# Fitting a nanobody to a DUF1330 protein

A phenylalanine juts from a helix of our target, a DUF1330 domain-containing protein from Rhodobacterales, offering an oily ring amid glutamates and arginines. The binder is a 121-residue nanobody. Nothing here is measured: structures and binding effects are both computational predictions.

Target: MEDEFGQSFVNSPPFHRDGPKRGYWVISIRILDEARYFTYLEAAIDAIDSLGGRMVIRSPEVIVGVGTPKPRLVVVEFGSLADAQKAFEDIAQQTAMLLYEGIAEYDLAIVEGYDDFG

Starting nanobody: QVQLQESGGGVVGPGGSLRLACAFSGRIDENDEQAWFRQTPGEERDFVAAITQLLDSTSYGDFVEGRFTITRDNAKNTVNLQMNFLKPEDTADYYCAAFGNDGGGGFGFYWGQGTQVTVSS

Predicted starting complex, target first:
């Protein structure tokens, strides 16, 4: 396809990316027992890496704009939403122990990213 | 790779004070959190104190009871622990640690070798 000036649209950079959108864990955390939390975090990092996750945000603090968000934020990226869901199923017992044993309060959401290359 | 070296440990009487320092071989501001832990032989590691790089937010283990203060000097690449009103139960090896991005796109934990604090009557 060419525009009216004789240039082909095939030379325009494509804005769409092929392949599945990425999957994410979005985790907000309040630590209750620091020693035990850091022990679990150390093991969790190894486990996340082996499950194909990449920690793209790890913030031990947030700048509060409004509200009362939990003070720590972690975002883990996976190749797809399905990968993120599968990875969570594989470690769900470990993460539930953080709540059950009073180590941390956390919220973990599993979401799909944008295809923002349009 | 960042290396951490503690100093300032020693022997002190009850009620005494010590100041621990942890020197980083590289820039301390390349990680997002620095901390002190302690350990006695045969026991699990105890959390002592932590400080965050961005906002200097601090947290302390419950046993600290206001007696210790963590500080960081970015220009000198050190994190320090002022320990006051020491008790015999504070006797332990004290380790500094840093957490965060290792500069290569990964996430890393860095630990020092430890410095012994002994509080004896």
């Amino acid at each position: 396809m060419e525009d009216e000036f004789g240039q082909s649209f095939v030379n325009s950079p494509p804005f769409h990316r092929d392949g599945p959108k990425r999957g994410y864990w979005v985790i907000s955390i309040r630590i209750l027992d620091e020693a035990r939390y850091f022990t679990y975090l150390e093991a969790a990092i190894d486990a996340i890496d082996s499950l194909g996750g990449r920690m793209v945000i790890r913030s031990p603090e947030v700048i509060v704009g409004v509200g009362t968000p939990k003070p720590r934020l972690v975002v883990v990226e996976f190749g797809s939403l399905a990968d993120a869901q599968k990875a969570f199923e594989d470690i769900a017992q470990q993460t539930a122990m953080l709540l059950y044993e009073g180590i941390a309060e956390y919220d973990l959401a599993i979401v799909e990213g944008y295809d923002d290359f349009g | 790779q960042v290396q951490l070296q503690e100093s300032g440990g020693g022997v002190v009487g009850p009620g005494g004070s010590l100041r621990l320092a942890c020197a980083f071989s590289g820039r301390i501001d390349e990680n997002d959190e620095q901390a002190w832990f302690r350990q006695t032989p045969g026991e699990e590691r105890d959390f002592v104190a932590a400080i965050t790089q961005l906002l200097d937010s601090t947290s302390y283990g419950d046993f600290v009871e206001g007696r210790f203060t963590i500080t960081r000097d970015n220009a000198k690449n050190t994190v320090n622990l002022q320990m006051n009103f020491l008790k015999p139960e504070d006797t332990a090896d004290y380790y500094c640690a840093a957490f965060g991005n290792d500069g290569g796109g990964g996430f890393g934990f860095y630990w020092g070798q430890g410095t012994q604090v002994t509080v004896s009557s």

Numbering is sequential along each chain, not an antibody scheme, and residues belong to the binder unless marked as the target's. That phenylalanine is target F38. Each design edits the best one so far, the incumbent.

## S59L/F107L

Problem: Does S59L/F107L make the nanobody stickier?

Solution: No, it is predicted to be far less sticky. In CDR3, F107 rests against target I45, M55 and R58; leucine trades target R58 for target I48. In CDR2, L59 only grazes the surface, as serine does. Either edit could be responsible, and the starting design stays.

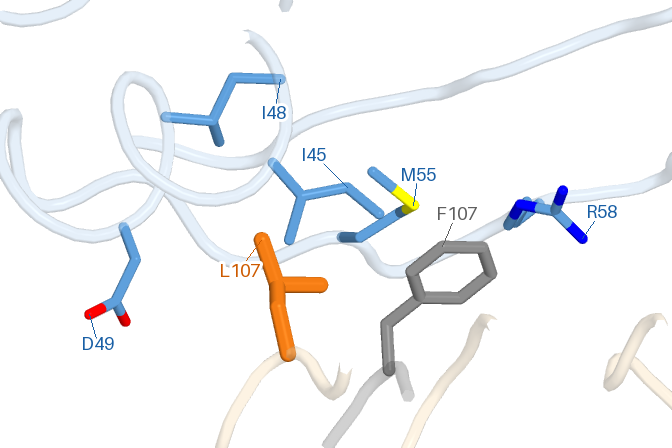
F107L near target I45, M55 and R58, with the old side chain gray, the new one orange and target residues blue. In every panel, a dashed line is a polar contact in that particular model; the text follows the consensus of the predictions, so the two can differ.

## D56I/F109Y

Problem: Would D56I/F109Y disrupt binding?

Solution: Yes, predicted binding is severely disrupted. In the incumbent, D56 in CDR2 brushes target E61, while F109 in CDR3 lies along the target helix at L41, E42 and I45. Burying tyrosine's hydroxyl there might be costly, but the variant has no reliable pose to inspect.

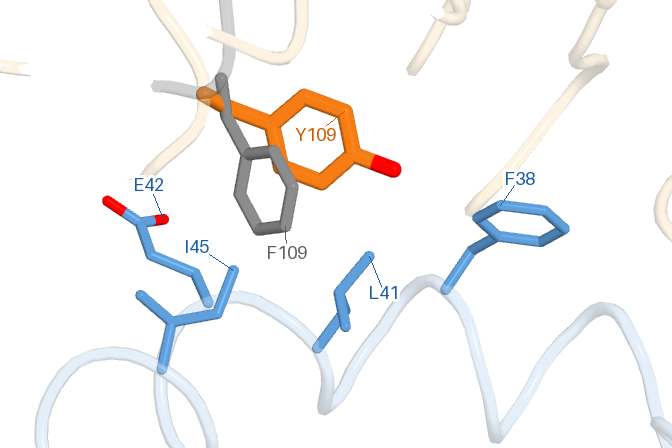
F109Y with target F38, L41, E42 and I45.

## S59Y/F107V

Problem: What does S59Y/F107V do to binding?

Solution: It enhances predicted binding, and becomes the incumbent. Where serine hardly reaches target E34, Y59 lies against target I31, E34 and F38 and hydrogen-bonds to target R72. V107 keeps target M55 and R58 but releases target I45. The pose shifts, bringing E33, F47 and A50 onto target F38. Enclosing that ring plausibly helps, though neither edit is tested alone.

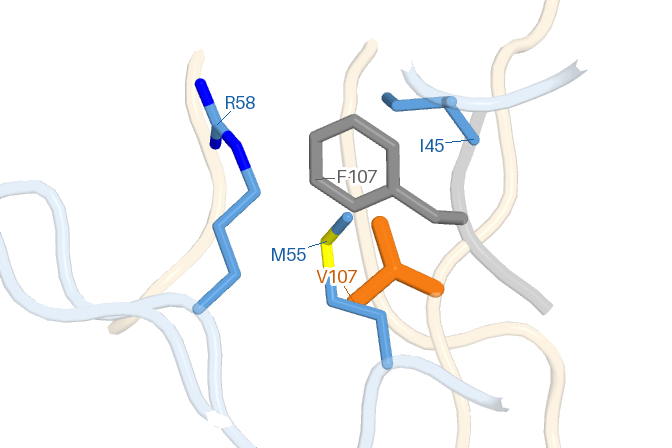
F107V with target I45, M55 and R58.

## Y59F/F109R

Problem: Is Y59F/F109R worse at binding than the incumbent?

Solution: No, it is computed to be about equivalent, and is not kept. F59 preserves the ring's packing but cannot hydrogen-bond to target R72. R109 keeps the contact with target E42, adding target I45 and a salt bridge to target D46. A loss and a gain may cancel, or both may be minor.

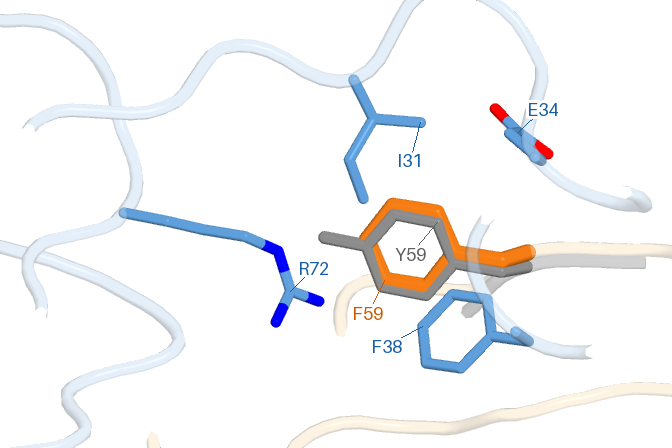
Y59F with target I31, E34, F38 and R72.

## N31L

Problem: If N31L were made, would binding suffer?

Solution: No, it is expected to hold steady. N31 in CDR1 only skims target R58, S59 and P60, and leucine finds no lasting partner, so little seems at stake here. The incumbent stays.

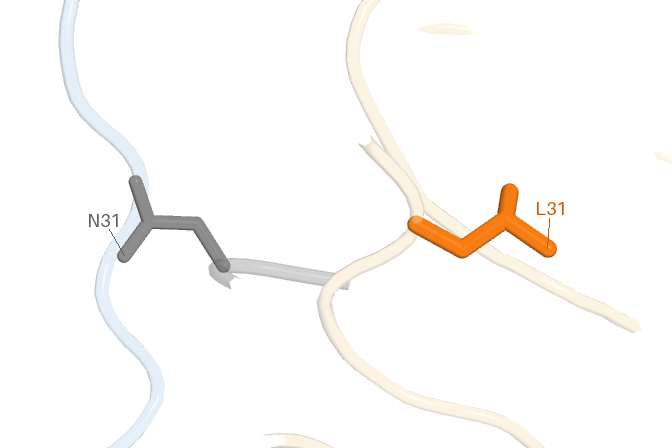
N31L, with the old binder laid onto the new pose and no target residue close enough to draw.

## Y59T/G106F

Problem: Does Y59T/G106F make the binder stickier?

Solution: No, it is modelled as less sticky. T59 still touches target E34 but loses target I31, F38 and R72, and the pose shifts. In CDR3, G106 skirts target R54 and M55, while phenylalanine settles on nothing. Losing the ring at 59 is the likelier cause.

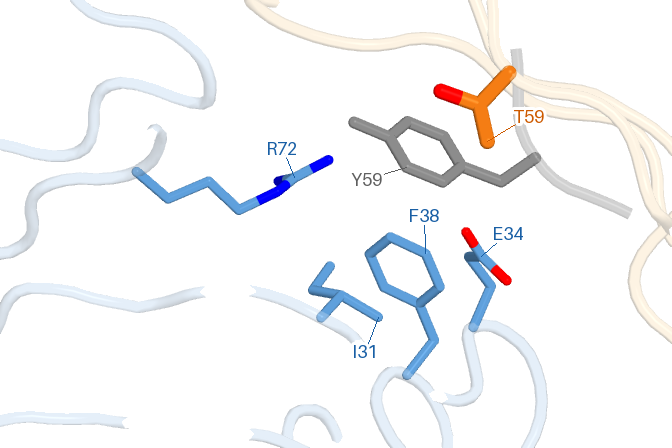
Y59T with target I31, E34, F38 and R72.

## S57Y/F109Y

Problem: Would S57Y/F109Y disrupt binding?

Solution: Yes, the predicted disruption is large, and no trustworthy pose emerges. The incumbent's S57 hydrogen-bonds to target E61, where tyrosine may be too bulky, and its F109 touches target E42. Suspicion of F109Y grows, although it again has company.

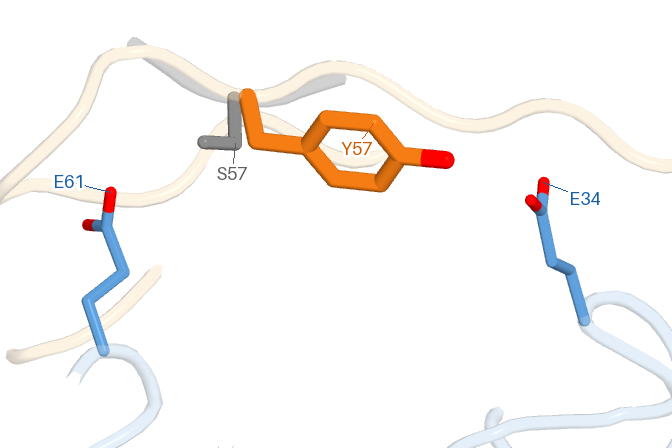
S57Y with target E34 and E61, the variant laid onto the earlier design's pose.

## F99V

Problem: How does F99V affect binding?

Solution: It enhances predicted binding and is carried forward. F99 in CDR3 leans on target F38 and L41; valine meets target R58 instead, and F109 regains target L41. With other residues already surrounding target F38, a smaller side chain may let the loop settle more comfortably.

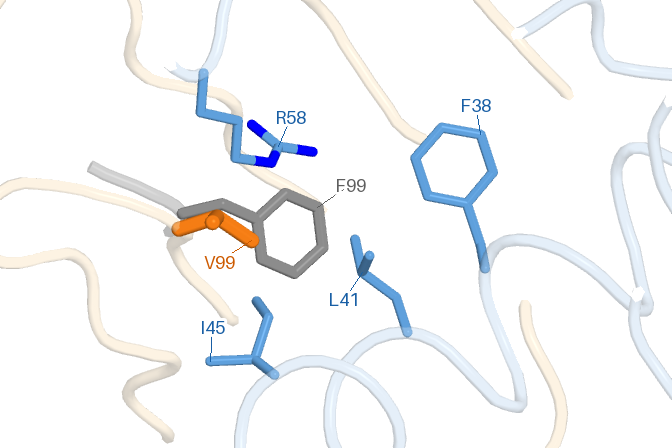
F99V with target F38, L41, I45 and R58.

## L54K/N101G

Problem: Is L54K/N101G a worse binder than the incumbent?

Solution: No, it is predicted to be better, and both edits are kept. The contacts do not explain why: residue 54 in CDR2 merely brushes target E61 before and after, and residue 101 in CDR3 has no stable contact either way. Lysine's attraction to glutamate and glycine's flexibility are only possibilities.

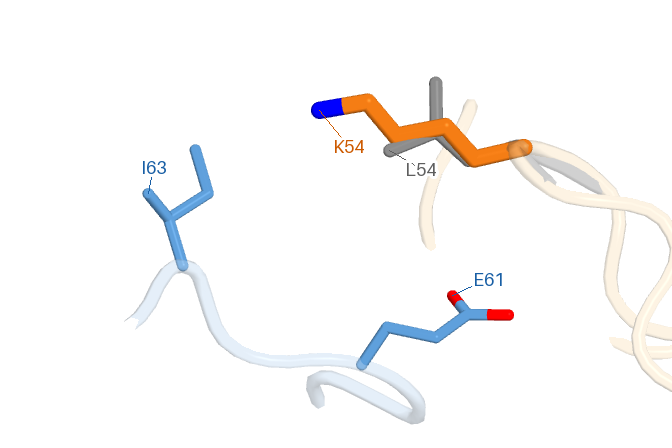
L54K with target E61 and I63.

## G106R

Problem: Would binding suffer with G106R?

Solution: No, computed binding holds steady, so the incumbent remains. Glycine hardly touches target R54 and M55, whereas arginine forms a salt bridge with target D49. Meanwhile V107 loses target R58. That loss, or the cost of stripping water from the charges, may offset the bridge.

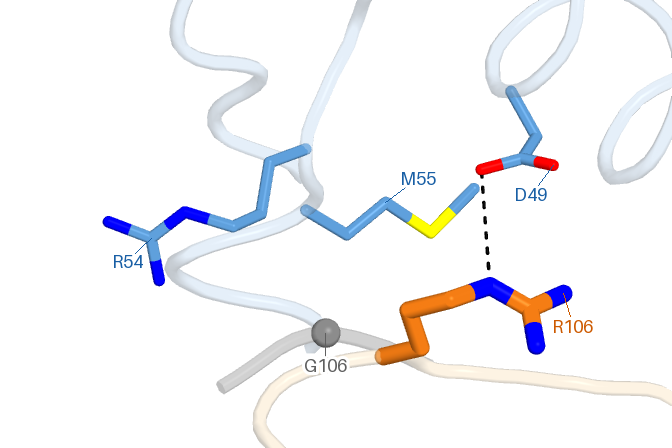
G106R with target D49, R54 and M55.

## Y59N/D102W

Problem: Does Y59N/D102W make the nanobody stickier?

Solution: No, it is predicted to be much less sticky. N59 gives up target F38 and the hydrogen bond to target R72, scarcely reaching target E34, and Y60 loses its backbone hydrogen bond to that glutamate. In CDR3, D102 grazes target R54, but tryptophan finds no steady hold. Again the missing ring at 59 looks important.

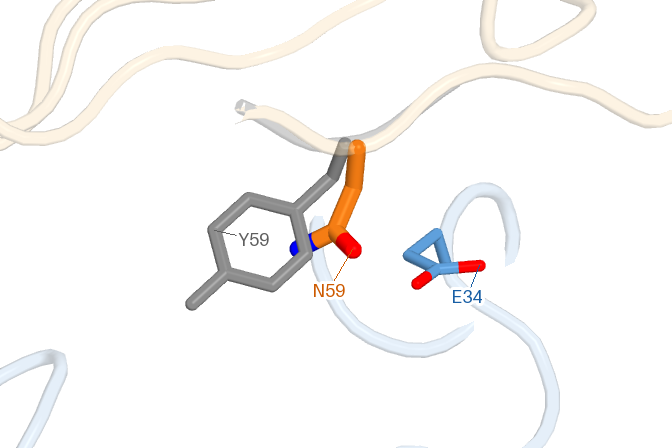
Y59N with target E34, the old binder laid onto the new pose.

## A50Q/S57R

Problem: Would A50Q/S57R disrupt binding?

Solution: Yes, modelled binding falls sharply. Q50 touches target F38 just as alanine does, but R57 loses serine's hydrogen bond to target E61 despite its complementary charge. Y59 also lets go of target F38 and R72, suggesting that the added bulk crowds CDR2.

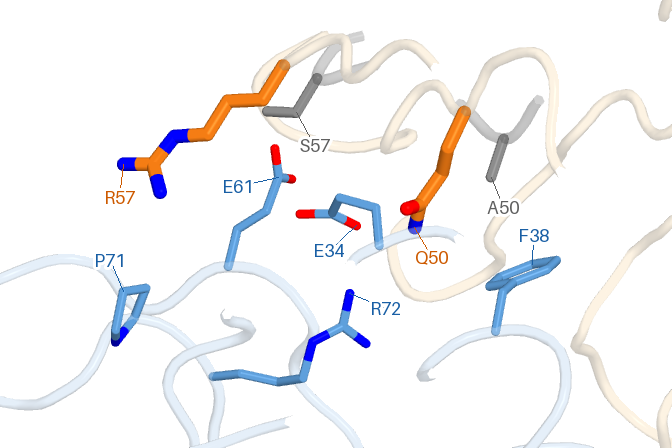
A50Q/S57R with target E34, F38, E61 and R72.

## G106I/F109Y

Problem: What does G106I/F109Y do to binding?

Solution: It greatly impairs predicted binding, leaving no dependable pose. In the incumbent, G106 sits at the fringe near target R54 and M55, and F109 covers target L41, E42 and I45. F109Y has now fared this way with three different partners, which implicates the hydroxyl without isolating it.

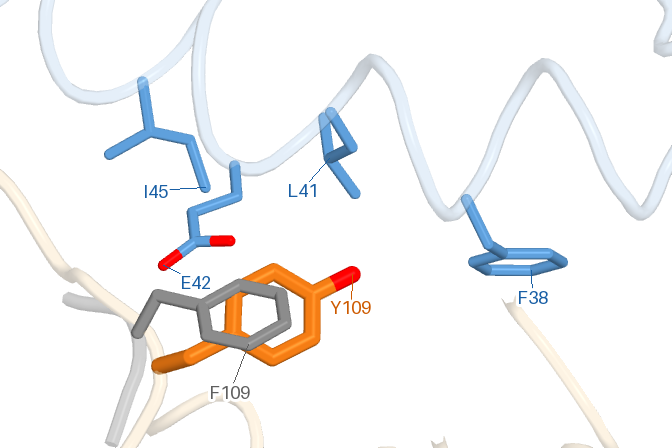
F109Y beside target F38, L41, E42 and I45.

## E33D/L55R

Problem: Is E33D/L55R worse at binding than the incumbent?

Solution: Yes, it is computed to be far worse. D33 in CDR1 keeps the salt bridges to target R58 and R72 but loses glutamate's packing against target F38 and P60. Y59's hydrogen bond to target R72 also goes. R55, like leucine, rests on target E61, and adds a backbone hydrogen bond. Length may matter at 33, though L55R could share the blame.

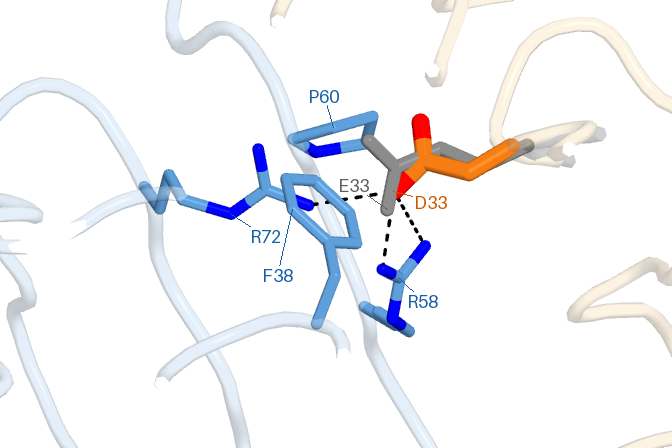
E33D with target F38, R58, P60 and R72.

## T52I/G104D

Problem: If T52I/G104D were made, would binding suffer?

Solution: Yes, it is expected to suffer badly. I52 keeps target P60 but lacks threonine's hydroxyl for bonding to target E61, and S57 loses its own bond to that glutamate. In CDR3, D104 forfeits glycine's backbone hydrogen bond to target R54, perhaps because the loop needs glycine's flexibility.

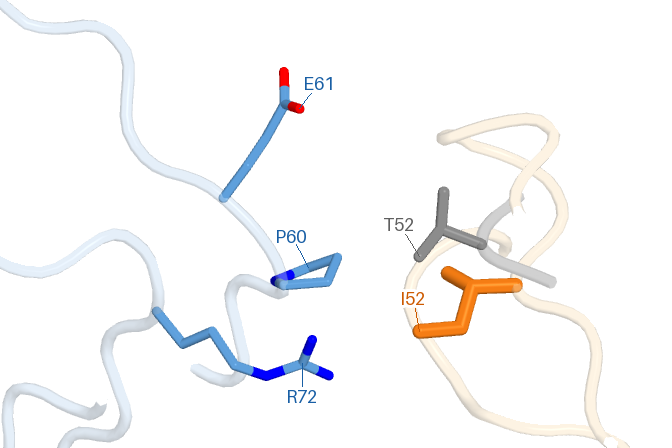
T52I with target P60, E61 and R72.

## E33G/G104D

Problem: Does E33G/G104D make the binder stickier?

Solution: No, it is predicted to be far less sticky, with no convincing pose. Glycine at 33 removes the side chain that bridges target R58 and R72, while G104D again alters the residue bonded to target R54. Their effects cannot be separated.

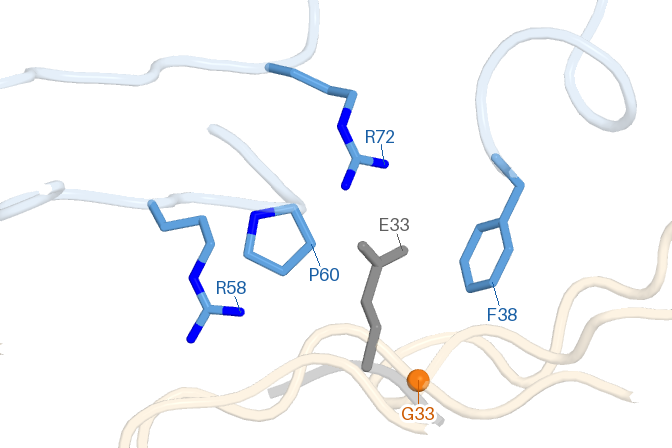
E33G with target F38, R58, P60 and R72.

## The final design: L54K/S59Y/F99V/N101G/F107V

The best design carries these five edits and is predicted to bind far better than the start, with a confidently modelled interface.

Final nanobody: QVQLQESGGGVVGPGGSLRLACAFSGRIDENDEQAWFRQTPGEERDFVAAITQKLDSTYYGDFVEGRFTITRDNAKNTVNLQMNFLKPEDTADYYCAAVGGDGGGGVGFYWGQGTQVTVSS

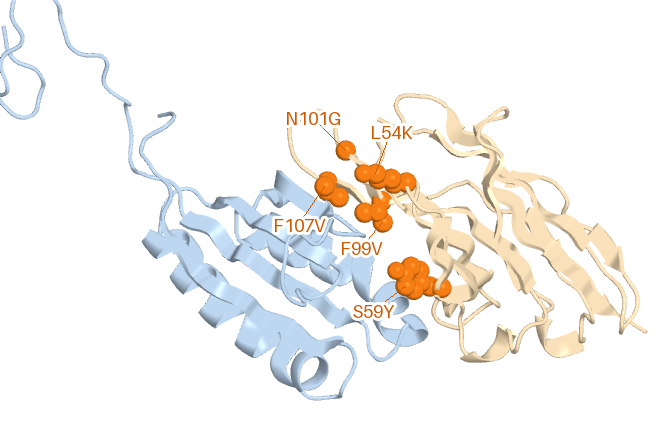
The final complex, with the target pale blue, the binder pale orange and side chains that differ from the start as orange spheres.

## What this target wants

The predictions favor surrounding target F38 with E33, F37, F47, A50 and an aromatic ring at 59, whose hydroxyl may be dispensable. Glutamate suits 33, where it also pairs with target R58 and R72. Small hydroxyl side chains at 52 and 57 serve target E61.

In CDR3, they favor compact valines at 99 and 107 against target R58, glycine at 104 beside target R54, and phenylalanine at 109 on the target helix, although arginine is tolerated there alongside Y59F. K54 and G101 help as a pair, for unclear reasons.

The things to avoid, all inferred from paired edits, are tyrosine at 109, non-aromatic residues at 59, bulk at 50 and 57, shortening E33, and replacing T52 or G104. An added salt bridge at the rim need not improve predicted binding.